The target is the tail fiber assembly protein.

Target sequence: MSSYALIKDKKVINTIVWAGPKDSPMDFGDGITYAEIPDDTGTNPSIGWGYEDSKFIEPPMTEEEIDDLKSQNISNNLSIKSSLIAEATQDVVPWQTKLLLGRKLTAAETEKLNEILDYIDALNIINANTDKSILWPVKP

Starting binder sequence: DDAAEEFEKLQERYARFVESIKENGGKIDEKTISTMQDINEAFAELIKKVKDPELKLAVAEAAFDFFLFLFAILNQ

This is the structural model for those sequences.
């Protein structure tokens, strides 16, 4: 018993479990052919797939699948921006405390603070509410 | 919902802190610094809790706005 696709007009119209043409000959009707679905492939051909030149052809994404990917991309962009701003803000809070207490930062600390502030400014102008890939600024 | 309510309460706490500094003529004392640290910690903890990406971004942006407000006090 193996899985077979029933094919009409280069499309998979059904899948069946069948002993095969040699052991259980069958006539599936006008214009209907069959193809064995291999057990060991990384694909799982099903109803709606194409079949041409002895190969199964995966259908294009549905509208729902495309919308789900767009939503995932937007969510990922928003999450990345949020994490980058939060991490950078927390990095500079201790130095803010030193300045508010009237202490001085070293020259190296002052340079780093300015680099982090410039980085956050660059993050803030990026609109993360997009499904497009974003080239994020590199954290200093 | 719970995170959104916490954010609203934190925004109110931020607003009251800003008003207290204005009423005190912009002076910074030990109590002011302690309150600032508490608010910064509350923002950091809330960001970790939030799962909604849009709310998480809003909390992160508000935390940075709070940081900038403190810088503005120093430049007056």
């Amino acid at each position: 018993m193996s899985s077979y696709a029933l094919i009409k007009d280069k499309k998979v119209i059904n899948t069946i479990v069948w002993a095969g043409p040699k052991d259980s000959p069958m006539d599936f009707g006008d214009g209907i052919t069959y193809a064995e679905i291999p057990d060991d492939t990384g694909t799982n051909p099903s109803i709606g797939w194409g079949y041409e030149d002895s190969k199964f052809i995966e259908p294009p994404m549905t509208e729902e699948e495309i919308d789900d990917l767009k939503s995932q991309n937007i969510s990922n962009n928003l999450s990345i921006k949020s994490s980058l701003i939060a991490e950078a803000t927390q990095d500079v809070v201790p130095w803010q405390t030193k300045l508010l207490l009237g202490r001085k930062l070293t020259a190296a600390e002052t340079e780093k603070l300015n680099e982090i502030l410039d980085y956050i400014d660059a993050l803030n102008i990026i609109n993360a509410n997009t499904d497009k890939s974003i080239l994020w600024p590199v954290k200093p | 919902d719970d995170a959104a309510e916490e954010f609203e309460k934190l925004q109110e706490r931020y607003a009251r802190f800003v008003e207290s500094i204005k009423e005190n003529g912009g002076k910074i004392d030990e109590k002011t610094i302690s309150t600032m640290q508490d608010i910064n910690e509350a923002f950091a903890e809330l960001i970790k809790k939030v799962k909604d990406p849009e709310l998480k971004l809003a909390v992160a942006e508000a935390a940075f706005d709070f940081f900038l407000f403190l810088f503005a006090i120093l430049n007056q």

Every structure and binding outcome described here is computed, and none has been measured in an experiment.

The first mutant carries F64->D in the binder's third helix, where the phenylalanine rests against target L117 and I120. Predicted binding is reduced relative to the starting design. The mutant cannot be placed reliably on the target, so the contacts of D64 are unknown. A likely cause is that a short, charged side chain covers little of this hydrophobic patch and is costly to remove from water. The starting design remains the template, the best design so far and the one on which each new swap is made.

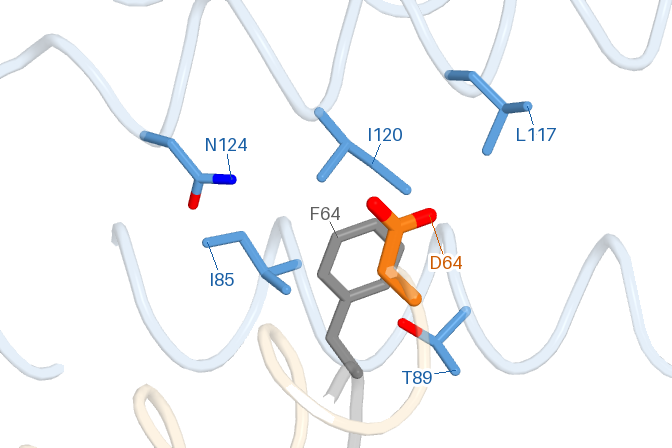
The binder's F64->D swap, with the old side chain in gray, the new one in orange, and target residues including I85, L117 and I120 in blue. Dashes in these pictures mark polar contacts in a single prediction; a bond that most other predictions lack is treated as absent in the text.

In the binder's second helix, N40->Q lengthens an amide side chain that lies against target V93. Predicted binding is essentially unchanged. Q40 keeps the V93 contact and adds a hydrogen bond to target Q96, presumably through its extra reach. Such a bond may bring little net gain when both partners give up bonds to water to form it. The swap is not kept.

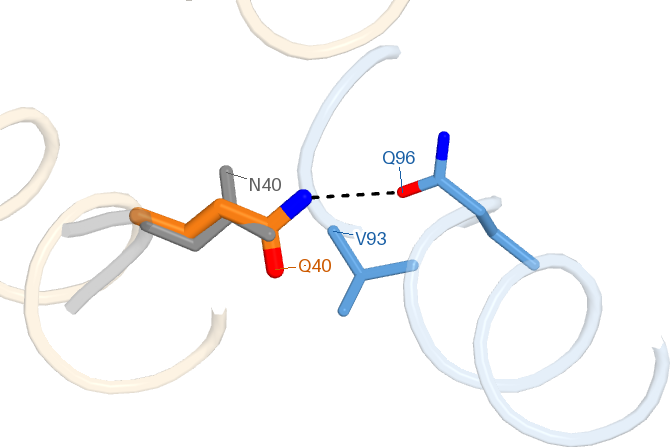
Binder swap N40->Q beside target V93 and Q96.

L57->I alters a third-helix leucine that contacts target K81 and S82 and shares a backbone hydrogen bond with S82. This mutant is predicted to bind worse than the template, and its modelled position is too uncertain to read contacts from. The two side chains match in size and are both hydrophobic, which points to shape as the cause. Isoleucine branches right next to the backbone, where it may fit less well and is somewhat less favorable in a helix. L57 stays.

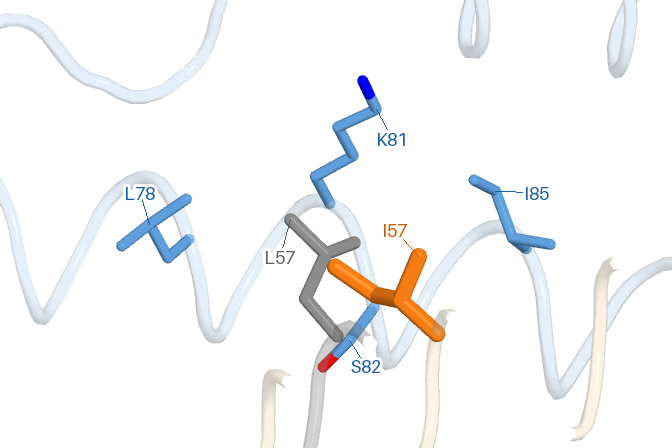
L57->I on the binder, shown with target L78, K81, S82 and I85.

With F64->H, an imidazole takes the place of the binder's phenyl ring against target L117 and I120. The result is reduced predicted binding, with no dependable model of the complex. Histidine is flat and aromatic, but it is smaller and much more polar than phenylalanine. A ring alone therefore seems insufficient for these aliphatic target residues, and the template keeps F64.

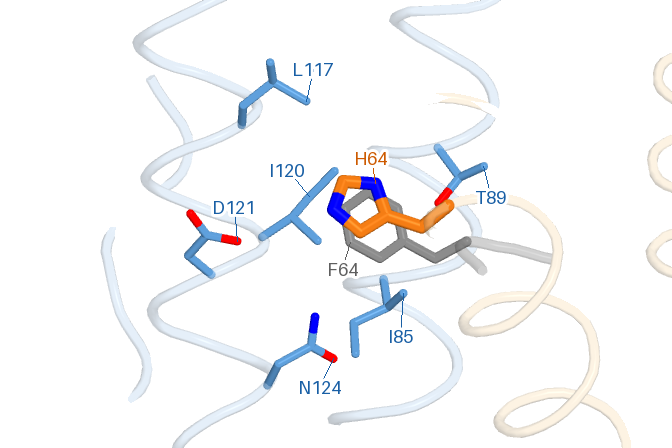
The binder's F64->H site, with nearby target residues including L117, I120, D121 and N124.

L57->W puts a large indole where the binder's leucine meets target K81 and S82 and makes its backbone hydrogen bond to S82. Predicted binding is reduced, and the mutant has no well-defined placement. Tryptophan offers more nonpolar surface, but that helps only where there is room for it. Together with the isoleucine result, this suggests a site that selects for leucine's shape more than for hydrophobicity in general. The swap is dropped.

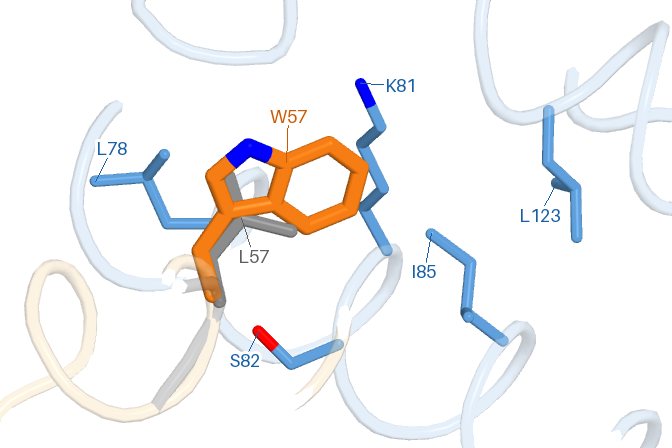
The L57->W mutant laid onto the template's pose, with target L78, K81, S82, I85 and L123.

One turn along the third helix, A60->I enlarges a binder residue whose methyl group sits against target S82 and I85. The mutant is predicted to bind worse. No trustworthy contacts emerge for I60. Alanine often occupies spots where two helices approach closely, and a branched side chain here could hold them apart. The template retains A60.

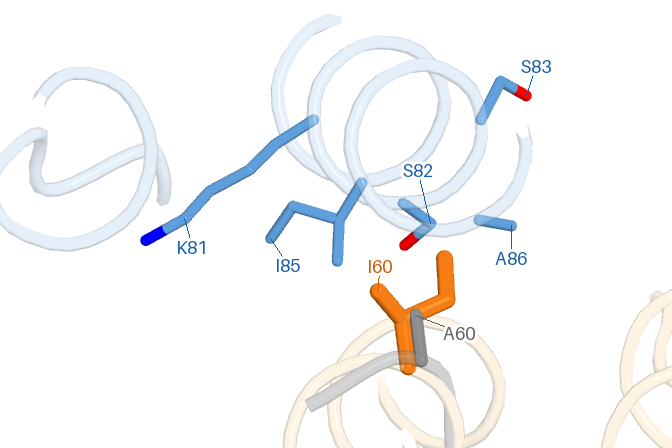
Binder swap A60->I overlaid on the template's pose, among target residues including S82, I85 and A86.

The neighboring binder residue, E61, only grazes target K81 and I85, and E61->P replaces it with proline. Predicted binding is reduced, and the model leaves the binder's position unresolved. Proline lacks the amide hydrogen needed for helical hydrogen bonding, so it may distort the third helix, although loss of the glutamate itself could also matter. This swap is not carried forward.

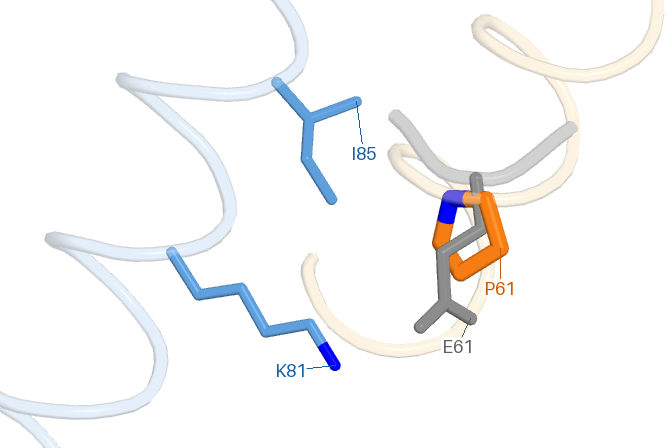
The E61->P mutant superimposed on the template's pose, next to target K81 and I85.

E61->D keeps the negative charge at the same binder position and shortens the side chain that brushes target K81 and I85. This mutant is also predicted to bind worse, again without a reliable bound arrangement. The light contacts of E61 do not readily explain the loss. Aspartate, like proline, favors helices less than glutamate does, so a less stable helix would fit both results, as would poorer reach toward the positive charge of target K81. E61 stays in the template.

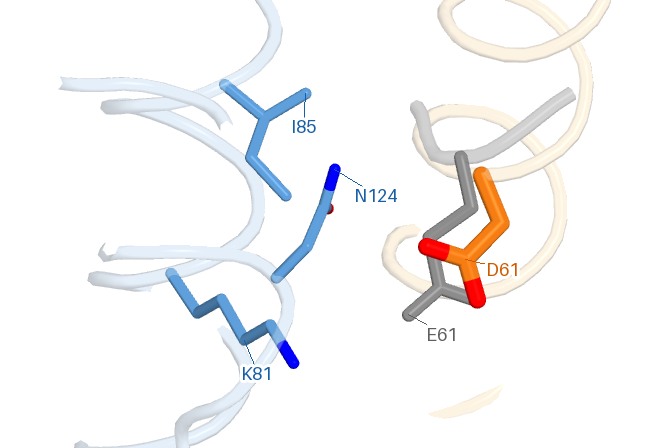
Binder swap E61->D placed on the template's pose, with target K81, I85 and N124.

A60->N introduces an amide where the binder's alanine nestles against target S82 and I85. Predicted binding is reduced, and the position of N60 on the target cannot be established. Asparagine is polar and isoleucine is not, but both are larger than alanine and less inclined to form helices. The simplest reading is that this position needs a small, helix-favoring residue, and the alanine is retained.

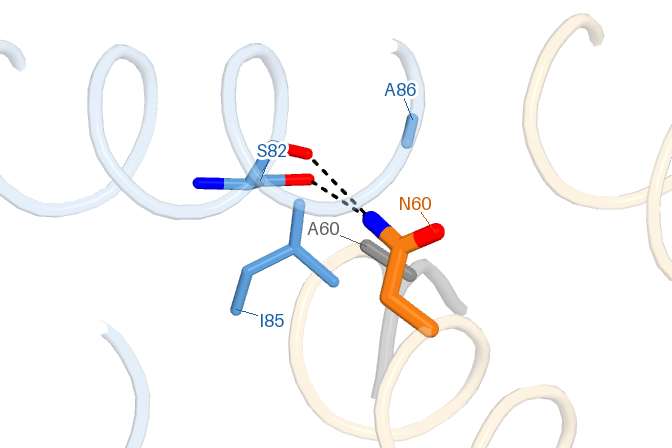
A60->N on the binder, near target S82, I85 and A86.

Further along the third helix, F67->L replaces a binder ring that touches target V92, Q96 and L117, at a residue that also has a backbone hydrogen bond with Q96. Predicted binding is improved. L67 holds on to V92, Q96 and the hydrogen bond while giving up L117, and binder F71 gains a contact with target Q96. The smaller leucine may preserve the useful hydrophobic packing while letting the next helical turn settle against the target. This mutant becomes the template.

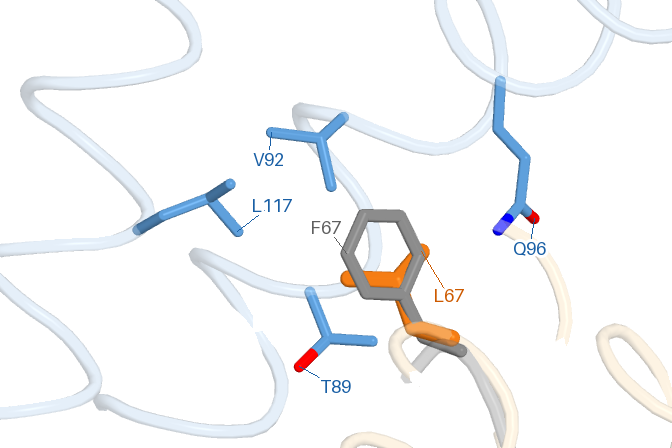
The binder's F67->L swap, with target T89, V92, Q96 and L117.

L57->I is now made on the template carrying L67, in which binder L57 lies against target K81 and has its backbone hydrogen bond to S82. The mutant is predicted to bind far worse, and no credible placement is found for it. Since the same swap is unfavorable in both backgrounds, the preference for leucine probably reflects local geometry that the change at binder position 67 does not relax. The template is left as it is.

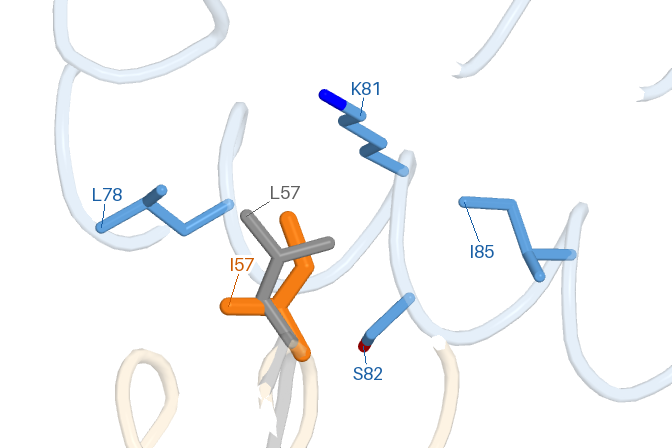
L57->I in the binder carrying L67, alongside target L78, K81, S82 and I85.

N40->H changes a second-helix binder residue that, in the current template, makes only glancing contact with target Q90, V93 and Q96. Predicted binding is greatly improved. H40 sits against V93, forms a backbone hydrogen bond with Q90 and hydrogen-bonds to Q96, while binder F71 picks up target V92. The imidazole plausibly suits this mixed surface because it offers a flat face to the valine and polar atoms to its surroundings. Glutamine also reached Q96 without a predicted gain, so that bond alone is unlikely to be the explanation, though the two swaps were made on different templates. H40 joins L67 in the new template.

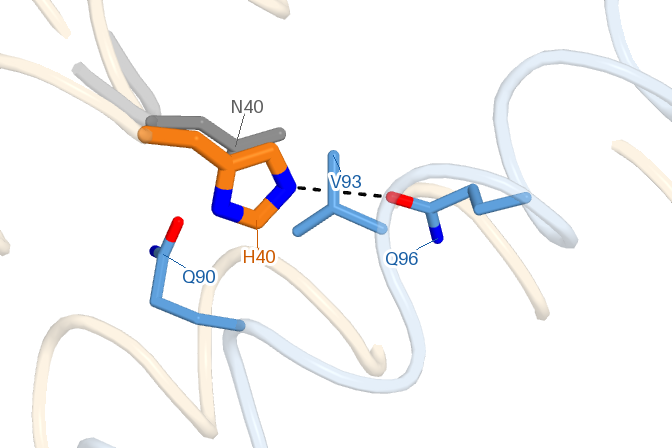
Binder swap N40->H with target Q90, V93 and Q96.

F64->I substitutes a branched aliphatic side chain for the binder's ring, which in this template leans on target I120. Predicted binding is sharply reduced, and the complex is too uncertain to assign contacts to I64. Hydrophobicity alone appears not to be enough. Taken with the aspartate and histidine mutants, this suggests that the site needs a side chain that is both broad and nonpolar. F64 is kept.

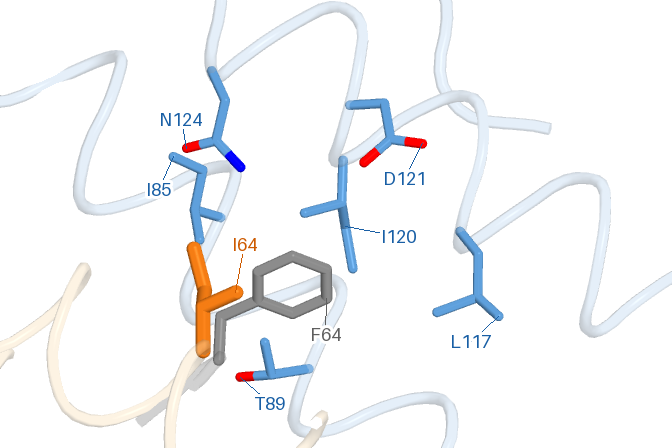
F64->I on the binder, with target residues including I85, T89, L117 and I120.

S34->K adds length and positive charge at a second-helix binder position that has no consistent contact with the target. The swap leaves predicted binding about the same. K34 finds no lasting partner either, so it probably faces solvent, where lysine is easily accommodated. The template keeps its serine.

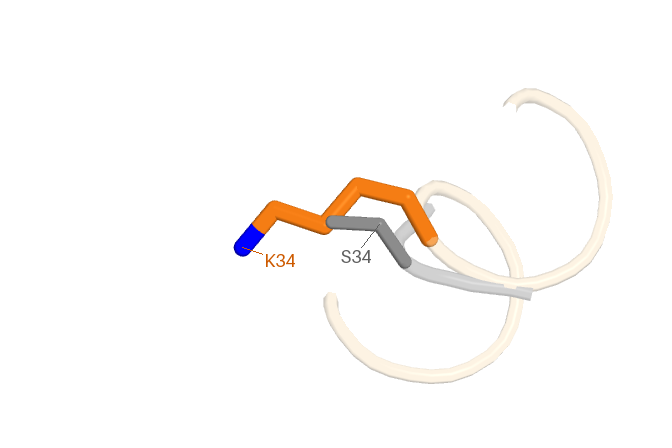
The binder's S34->K swap, with no target residue near enough to be shown.

I28->V trims a carbon from a binder loop residue that touches target L100. This mutant is predicted to bind far worse. V28 still reaches L100, but contacts shift elsewhere. Binder M36 loses target T97, and the backbone hydrogen bonds from binder H40 to target Q90 and from binder L57 to target S82 disappear. Meanwhile, binder F64 gains target L117 and binder F71 gains target L99. One possibility is that isoleucine acts as a spacer that sets how the whole binder sits, and that the new packing does not make up for what is lost. I28 is retained.

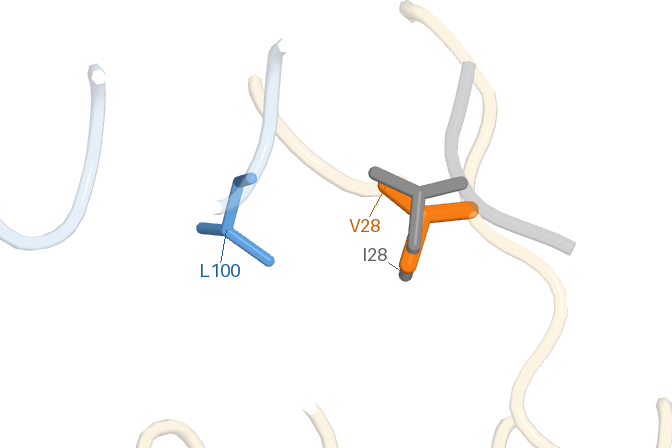
Binder swap I28->V next to target L100.

In the binder's first helix, E23->D shortens an acidic residue that makes no persistent contact with the target. Predicted binding is effectively unchanged, and D23 likewise has no regular target partner. The same chemical change is unfavorable at binder position 61, which suggests that its cost depends on closeness to the interface. The swap is not adopted.

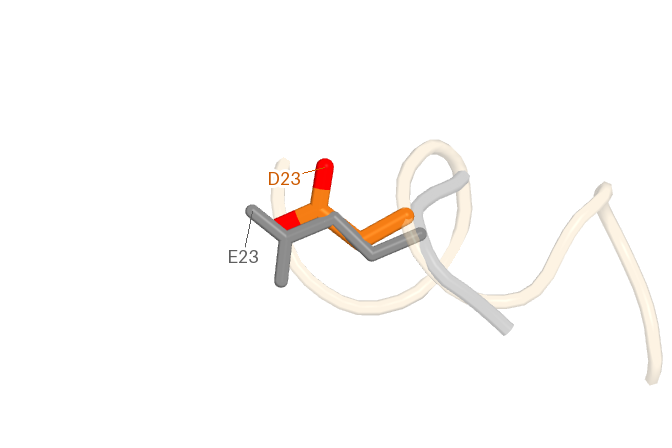
E23->D on the binder, with no target residue within drawing range.

The best design overall combines F67->L and N40->H. It is predicted to bind far better than the starting design, and its interface is modelled with confidence.

Final binder sequence: DDAAEEFEKLQERYARFVESIKENGGKIDEKTISTMQDIHEAFAELIKKVKDPELKLAVAEAAFDFLLFLFAILNQ

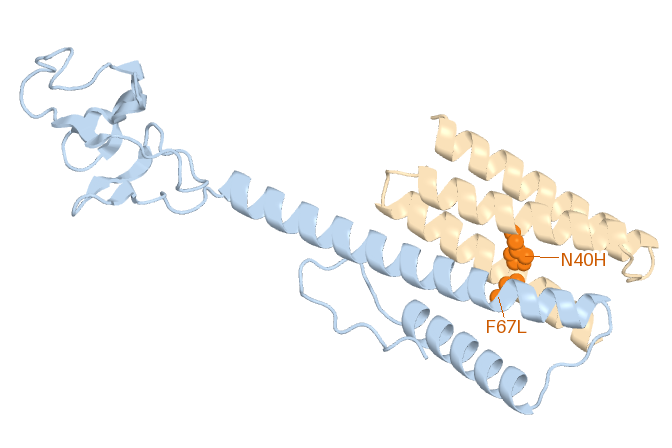
The whole final complex, with the target in pale blue, the binder in pale orange, and the side chains from N40->H and F67->L as orange spheres.

The predictions favor a binder that lays its second and third helices along the target's helical surface, with closely fitted nonpolar side chains and a few well-placed polar ones. At one end, binder P53 meets target S75 and L78, binder K56, L57 and A60 gather around target S82, and binder I47 covers target A86. In the middle, binder F64 rests on target I120, and binder A44 on target Q90. Binder H40, L67, L70 and F71 surround target Q96, with L67 and F71 also covering target V92. At the other end, binder I28, I33, M36 and L74 close around target L100. Many of these positions are untested, so their roles rest on modelled contacts alone.

Among the binder side chains tried, the predictions favor histidine at 40, where packing and hydrogen bonding combine, and leucine over phenylalanine at 67. They also favor keeping isoleucine at 28, leucine at 57, a small alanine at 60, glutamate at 61 and a large nonpolar ring at 64. They argue against added bulk at 57 or 60, polar or smaller residues at 64, and proline or aspartate at 61. Even swaps as conservative as L57->I and I28->V can carry a large predicted cost at this interface, whereas those tried away from it, at binder positions 23 and 34, make little predicted difference.